Minibinder variants against a DUF192 domain-containing protein

The target is a DUF192 domain-containing protein from Alcaligenaceae.

Target sequence: MALVLCLAPLTSHAQAMLLPTAQLKIGTHTIQAEVAATDASRSYGLMNRASLPANHGMLFVFDNVGMPCFWMKNTPLPLSIAFMDTSGRIVNIADMQPHSLDTHCPAGPITYALEMEQGWFKHHQVKAGSVVTNLP

Starting binder: MEIVLTYEEFKALLKFILKNAPKDSAEYRNAKKMAKALRKIRKVVGEGNIEEFKKYRFYFFFPQ

Predicted complex (target, then binder):
Amino acid sequence: MALVLCLAPLTSHAQAMLLPTAQLKIGTHTIQAEVAATDASRSYGLMNRASLPANHGMLFVFDNVGMPCFWMKNTPLPLSIAFMDTSGRIVNIADMQPHSLDTHCPAGPITYALEMEQGWFKHHQVKAGSVVTNLP
Amino acid sequence: MEIVLTYEEFKALLKFILKNAPKDSAEYRNAKKMAKALRKIRKVVGEGNIEEFKKYRFYFFFPQ
Repeated sequence: MALVLCLAPLTSHAQAMLLPTAQLKIGTHTIQAEVAATDASRSYGLMNRASLPANHGMLFVFDNVGMPCFWMKNTPLPLSIAFMDTSGRIVNIADMQPHSLDTHCPAGPITYALEMEQGWFKHHQVKAGSVVTNLP
Repeated sequence: MEIVLTYEEFKALLKFILKNAPKDSAEYRNAKKMAKALRKIRKVVGEGNIEEFKKYRFYFFFPQ
């Protein structure tokens, strides 16, 4: 007789590594972003990630307005980070060297940070003053 | 591990690192960058806007 379902424990392991996603907009451009809104997910970030799909990134959501500084420890993928205030306006963008322990800080108070593959912001003409919408 | 600090705690931590860490260390270089960023944020907020500045939090990310 048929064994109907393997409701495999693989789903629990995969879900432990998955974050919710958000569709963000910057002008005419659409981004799919994994949302890091907890201490654990923000601390892990994109560590050990070798690649991202096109137009995919990670959105960091902080509980408070402040100054989070980022590094690329254990992060092999070249990334850029856009720091954004509560309204979604980009304050500054920094390119970050893979595996570097050098820190990158916002130039003003922020509540969001968006990491994309390095070059993405420049290619899409996204810069300080650009506004990101559909933020959670 | 994320550590969340007030302005005064963050200042004290940076002072400690700048005083005690080897000047060729990553800790020293990063503390200098963070101190520079803190001065920029103080300028943006304004010196007279101390109560608003006290609402801000300062984050450190430590690997697990």

All structures and binding effects here, however plausible, are computed rather than measured.

Round 1. Q: Relative to the starting binder, our first reference, would p.Phe58Asp be expected to raise or lower binding?

A: Lower it, most likely. Binder Phe58, in strand 2, rests against target Met67, whereas the variant cannot be placed on the target with confidence. A charged carboxylate is presumably a poor partner for that greasy methionine. The reference stays.

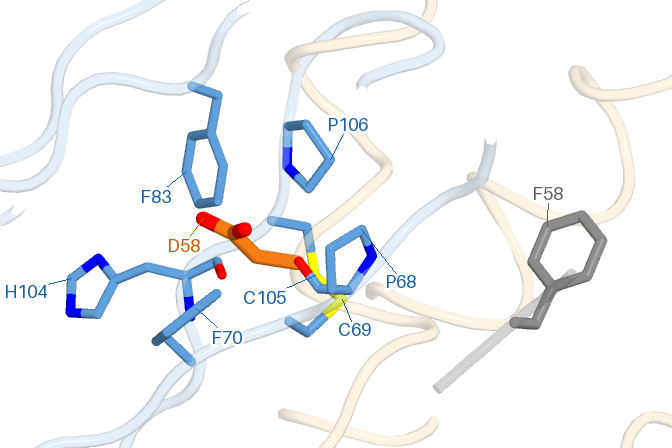
Close-up of p.Phe58Asp laid onto the reference pose, with the old side chain gray, the new one orange, and target residues including Pro68, Cys69 and Cys105 blue. Only one of the repeated predictions is pictured each time, with dashes for its possible hydrogen bonds; some don't hold up in repeat predictions, and the text doesn't count them.

Round 2. Q: Pick the right word for predicted binding with p.Glu2Gln and p.Asn30Asp: stronger or weaker?

A: Weaker. Binder Glu2, in strand 1, forms a salt bridge with target Arg42, while Asn30, in helix 2, hydrogen-bonds to the target backbone at Leu101 and Thr103. The variant has no reliable pose, but glutamine lacks the bridging charge, and aspartate might repel target Asp102. Either could be responsible, and neither is kept.

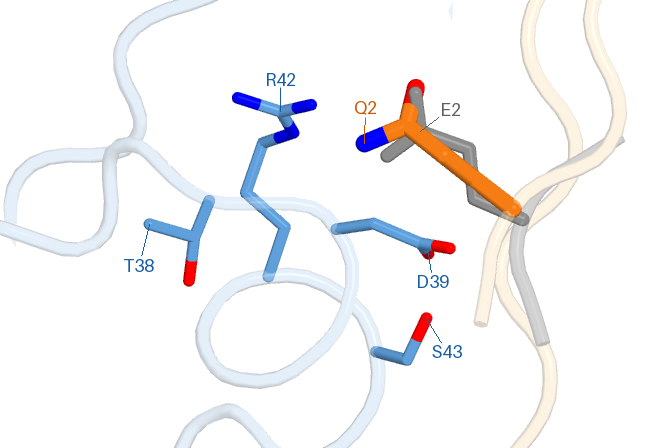
The p.Glu2Gln replacement laid onto the reference pose, near target Asp39, Arg42 and Ser43.

Round 3. Q: Is p.Lys33Tyr with p.Val44Arg harmful or helpful?

A: Harmful, the prediction suggests. In binder helix 2, Lys33 pairs with target Asp102 and touches Thr103, while Val44 only grazes target Ala107 and Pro109. The bulkier newcomers may fit poorly, but their placement is too uncertain to assign a cause. Both are dropped.

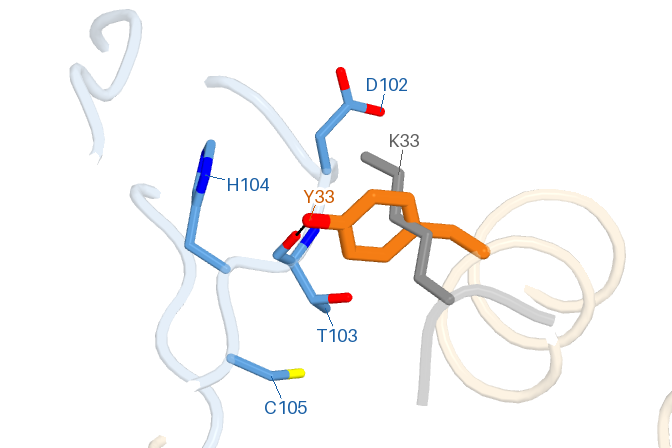
The p.Lys33Tyr replacement beside target Asp102, Thr103, His104 and Cys105.

Round 4. Q: If we swap in p.Ile41Phe and p.Arg57Phe, does the binder hold onto the target any differently?

A: Not really; predicted binding is about the same. In binder helix 2, Phe41 keeps isoleucine's contacts with target Met67 and Gly108 and adds Pro109. In strand 2, Phe57, like arginine, touches target Asn64 and forms backbone hydrogen bonds with Val65 and Met67. Elsewhere, binder Leu38 gains target Met67, but binder Tyr59 loses its bond to the Asn64 backbone. Gains and losses may cancel, and the reference stands.

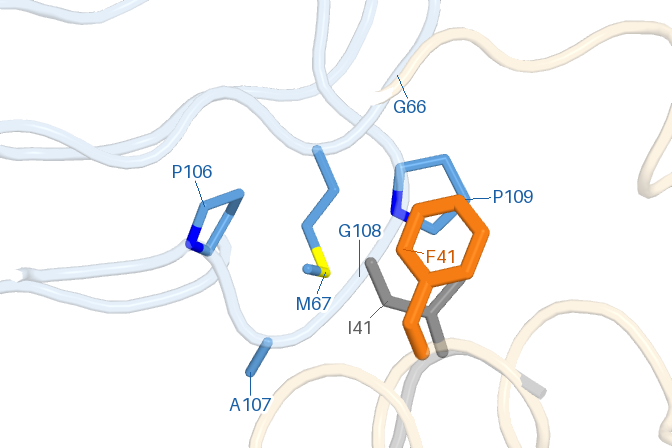
The p.Ile41Phe replacement beside target Met67, Gly108 and Pro109.

Round 5. Q: Could you help me understand how p.Arg29Glu and p.Tyr56Leu affect recognition of the target?

A: Recognition is predicted to suffer. Binder Arg29, in helix 2, forms a salt bridge with target Asp102, and loop residue Tyr56 lies against target Val65 and Pro109. No trustworthy pose emerges for the variant, so charge repulsion and the loss of a broad ring are only candidate explanations. Neither replacement is kept.

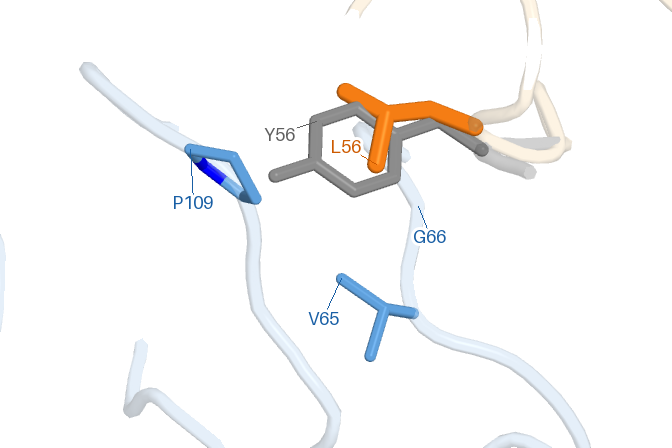
The p.Tyr56Leu replacement beside target Val65, Gly66 and Pro109.

Round 6. Q: Does p.Ile41Phe alone hurt or help binding?

A: It helps greatly in the prediction. Where binder Ile41 meets target Met67 and Gly108, the ring also covers Gly66 and Pro109. Glycines leave backbone exposed, which plausibly suits a flat aromatic face. Binder Leu38 also reaches target Met67, although binder Phe61 leaves target Arg42. The comparison implies that p.Arg57Phe offsets this benefit in round 4. This variant becomes the reference.

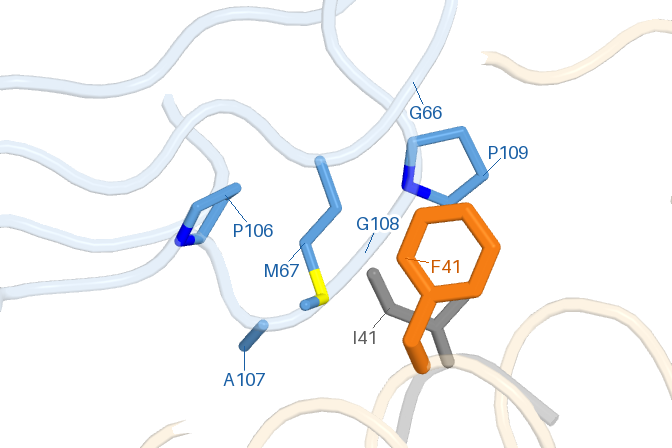
The p.Ile41Phe replacement among target Gly66, Met67, Gly108 and Pro109.

Round 7. Q: Relative to the reference, would p.Phe60Ile with p.Phe61Ile be expected to raise or lower binding?

A: Raise it, most likely. In binder strand 2, Phe60 has no lasting contact, but Ile60 meets target Trp71. Position 61 trades packing against Trp71 for target Phe62 and Phe70, and gains backbone hydrogen bonds with Cys69 and Trp71. Branching at the beta carbon favors strand geometry, so isoleucine may improve pairing with the target's strand. The credit is joint, and both enter the reference.

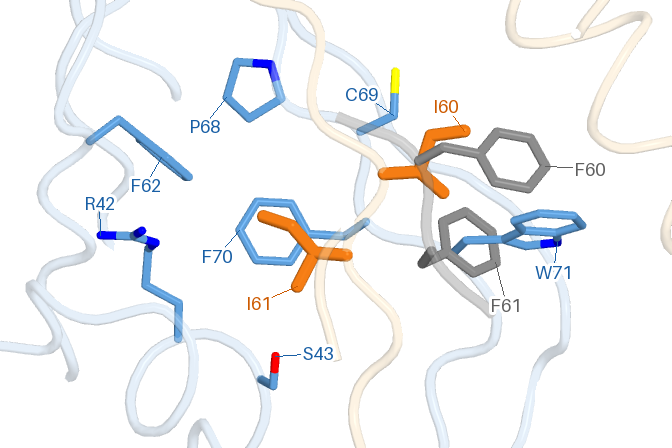
The p.Phe60Ile and p.Phe61Ile replacements near target Phe62, Cys69, Phe70 and Trp71.

Round 8. Q: Pick the word for predicted binding with p.Ala37Val and p.Tyr56Arg: stronger or weaker?

A: Much weaker. Binder Ala37, in helix 2, sits against target Cys105, and binder Tyr56 covers target Val65, Gly66 and Pro109. The variant's position is unresolved. Valine may crowd a tight spot, or the tyrosine ring may be missed, as it may be in round 5. The reference is unchanged.

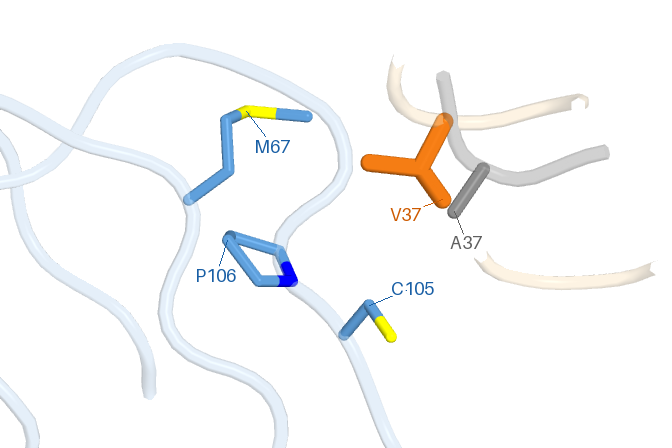
The p.Ala37Val replacement beside target Met67, Cys105 and Pro106.

Round 9. Q: Is p.Phe53Leu with p.Phe62Gly harmful or helpful?

A: Helpful, going by the prediction. Binder position 53, in helix 3, has no persistent target contact before or after. In strand 2, binder Phe62 leans on target Trp71, whereas glycine only brushes Trp71 and Ser43. Binder Glu2 sheds a like-charge approach to target Asp39, and binder Gln64 loses a backbone bond with target Ser43. These contacts do not clearly explain the gain. Both replacements carry forward.

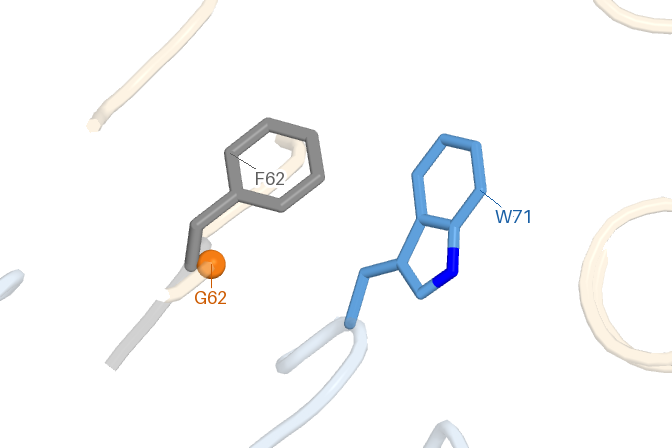
The p.Phe62Gly replacement beside target Trp71.

Round 10. Q: If we swap in p.Val45Ile and p.Ile61Leu, does the binder hold on any differently?

A: Yes, it is predicted to lose much of its hold. Binder position 45, in helix 2, touches target Pro109 either way. Binder Leu61 still meets target Phe62 and Phe70, but its bond to Trp71 is no longer backbone to backbone, and binder Glu2 again nears the like charge of target Asp39. Leucine may support strand pairing less well, though such modest shifts hardly explain so large a drop. Neither replacement is kept.

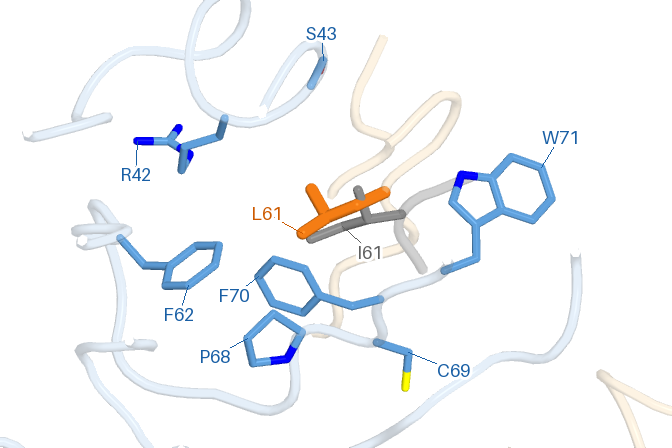
The p.Ile61Leu replacement near target Phe62, Cys69, Phe70 and Trp71.

Round 11. Q: I wonder, what do p.Met1Leu and p.Lys33His do to recognition of the target?

A: Predicted recognition looks essentially the same. Binder residue 1, in strand 1, bonds to target Ser43 through its backbone with either side chain. Binder His33 gives up lysine's salt bridge and only skims target Asp102 and Thr103. That bridge therefore seems dispensable, perhaps because binder Arg29 also pairs with Asp102. The reference stays.

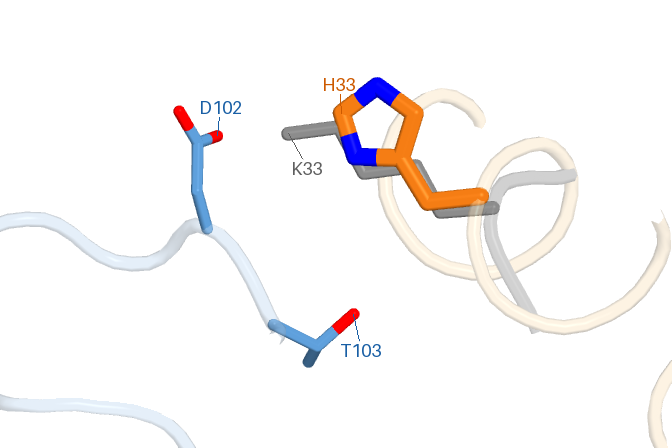
The p.Lys33His replacement beside target Asp102 and Thr103.

Round 12. Q: Would you say p.Lys33Tyr with p.Phe41Ile hurts or helps binding?

A: It hurts badly, as modelled. Binder Tyr33 exchanges the salt bridge to target Asp102 for contacts with Thr103, His104 and Cys105, including a hydrogen bond to the Cys105 backbone. Binder Ile41 loses target Gly66, and binder Leu38 and Val45 leave target Met67 and Pro109, respectively. Round 6 points to the missing ring at 41, though tyrosine may contribute. Both are discarded.

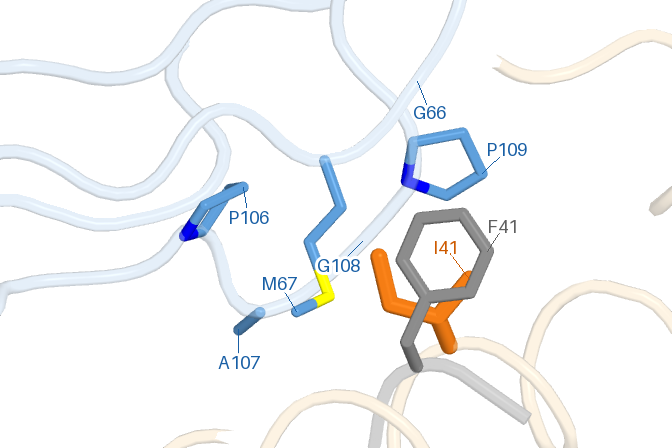
The p.Phe41Ile replacement among target Gly66, Met67, Gly108 and Pro109.

Round 13. Q: Relative to the reference, would p.Phe41Thr be expected to raise or lower binding?

A: Lower it, most likely. Binder Thr41 retains target Gly108 but loses Gly66, Met67 and Pro109, and binder Leu38 again parts from Met67. A small, polar side chain seems unable to cover this largely nonpolar patch. The reference keeps Phe41.

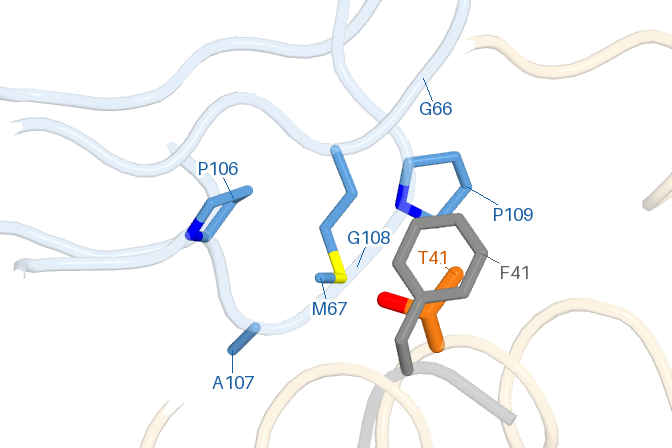
The p.Phe41Thr replacement near target Gly66, Met67, Gly108 and Pro109.

Round 14. Q: Which word fits the predicted binding of the p.Glu2Arg variant: stronger or weaker?

A: Weaker, by a wide margin. Binder Glu2 touches target Asp39 and forms a salt bridge with target Arg42, while arginine offers only a hydrogen bond to Ser43. Binder Asn30 and Tyr59 also lose hydrogen bonds to target Thr103 and Asn64, respectively. Reversing the charge next to the target's arginine is the likely cause, consistent with round 2. Glu2 stays.

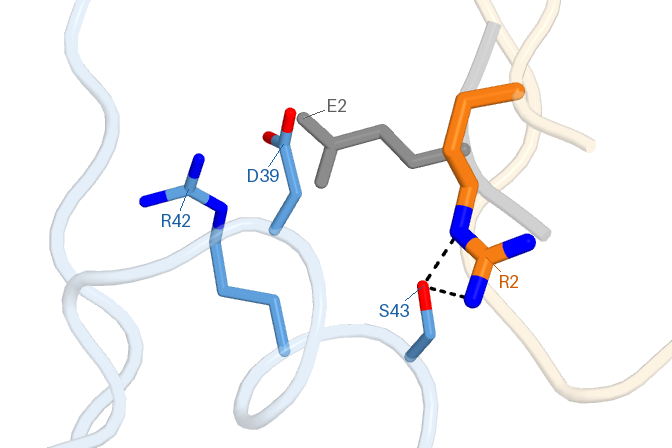
The p.Glu2Arg replacement beside target Asp39, Arg42 and Ser43.

Round 15. Q: Is p.Glu27Trp harmful or helpful?

A: Neither, according to the prediction. Binder Glu27, in helix 2, scarcely reaches target Trp71, whereas tryptophan settles against it. Meanwhile target Thr103 gains contact with binder Lys33 but loses binder Met34 and a hydrogen bond from Asn30. The added aromatic contact may merely balance those losses. The reference stands.

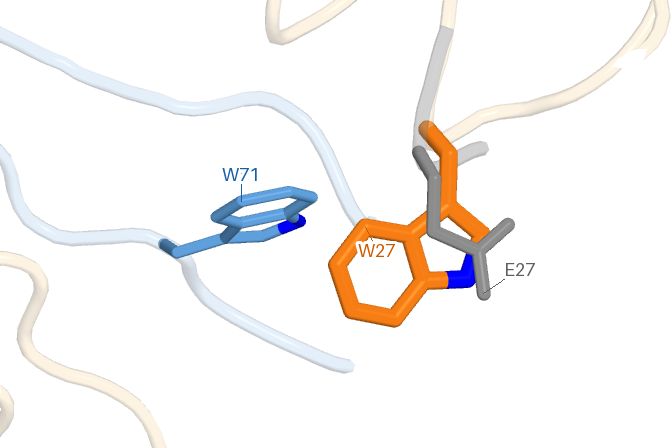
The p.Glu27Trp replacement beside target Trp71.

Round 16. Q: If we swap p.Phe41Leu and p.Arg42Ile into the binder, does it hold on any differently?

A: Yes, its predicted hold weakens. Binder Leu41 reaches target Met67, Gly108 and Pro109 but misses Gly66, and binder Leu38 loses Met67. Binder position 42, also in helix 2, makes no sustained target contact in either form. Leucine probably cannot match the ring's flat reach, though an indirect effect of Ile42 remains possible. Neither is kept.

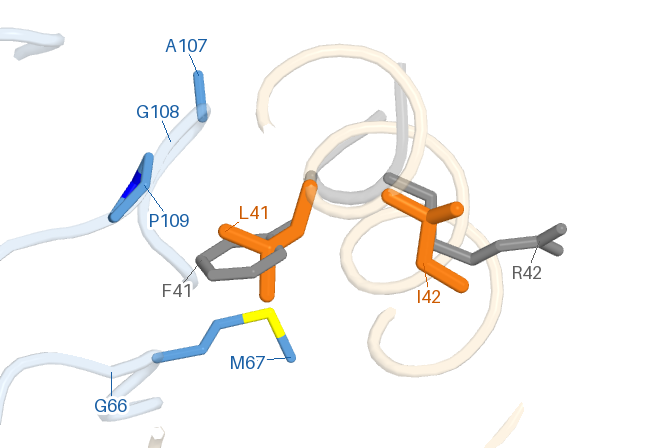
The p.Phe41Leu and p.Arg42Ile replacements near target Gly66, Met67, Gly108 and Pro109.

The best design overall is the reference from round 9, which carries p.Ile41Phe, p.Phe53Leu, p.Phe60Ile, p.Phe61Ile and p.Phe62Gly. It is predicted to bind far better than the starting binder, with a confidently modelled interface.

Final binder: MEIVLTYEEFKALLKFILKNAPKDSAEYRNAKKMAKALRKFRKVVGEGNIEELKKYRFYIIGPQ

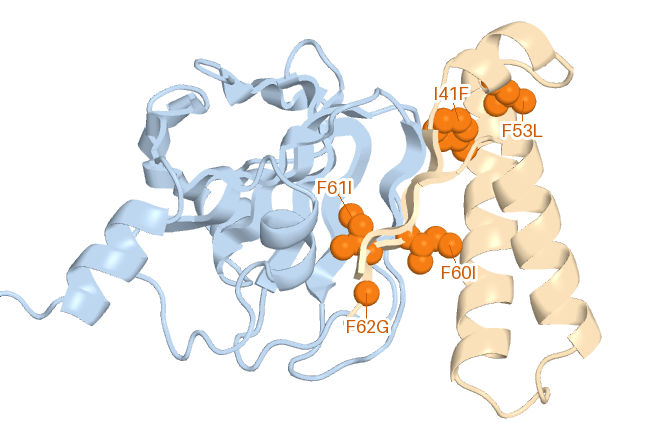
The whole final complex, with the target pale blue, the binder pale orange, and side chains that differ from the start as orange spheres.

What does this target want from a binder? The predictions most clearly favor phenylalanine at binder position 41, spread across target Gly66, Met67, Gly108 and Pro109, and glutamate at position 2, facing target Arg42. They also favor a nonpolar surround for target Met67, supplied by binder Phe58 along with Phe10 and Leu38. Binder strand 2 pairs with the target backbone and does best with isoleucines at 60 and 61, a benefit seen only jointly, as is that of Leu53 with Gly62.

On evidence from paired replacements, the predictions also favor keeping the binder's small Ala37, aromatic Tyr56 and Arg57, along with Arg29 and Asn30 beside the target's Asp102 loop. Binder positions 1 and 27 appear more tolerant, and 33 accepts histidine. The things to avoid are aliphatic or small polar residues at 41, aspartate at 58 and a positive charge at 2, and, less certainly, leucine at 61 and tyrosine at 33.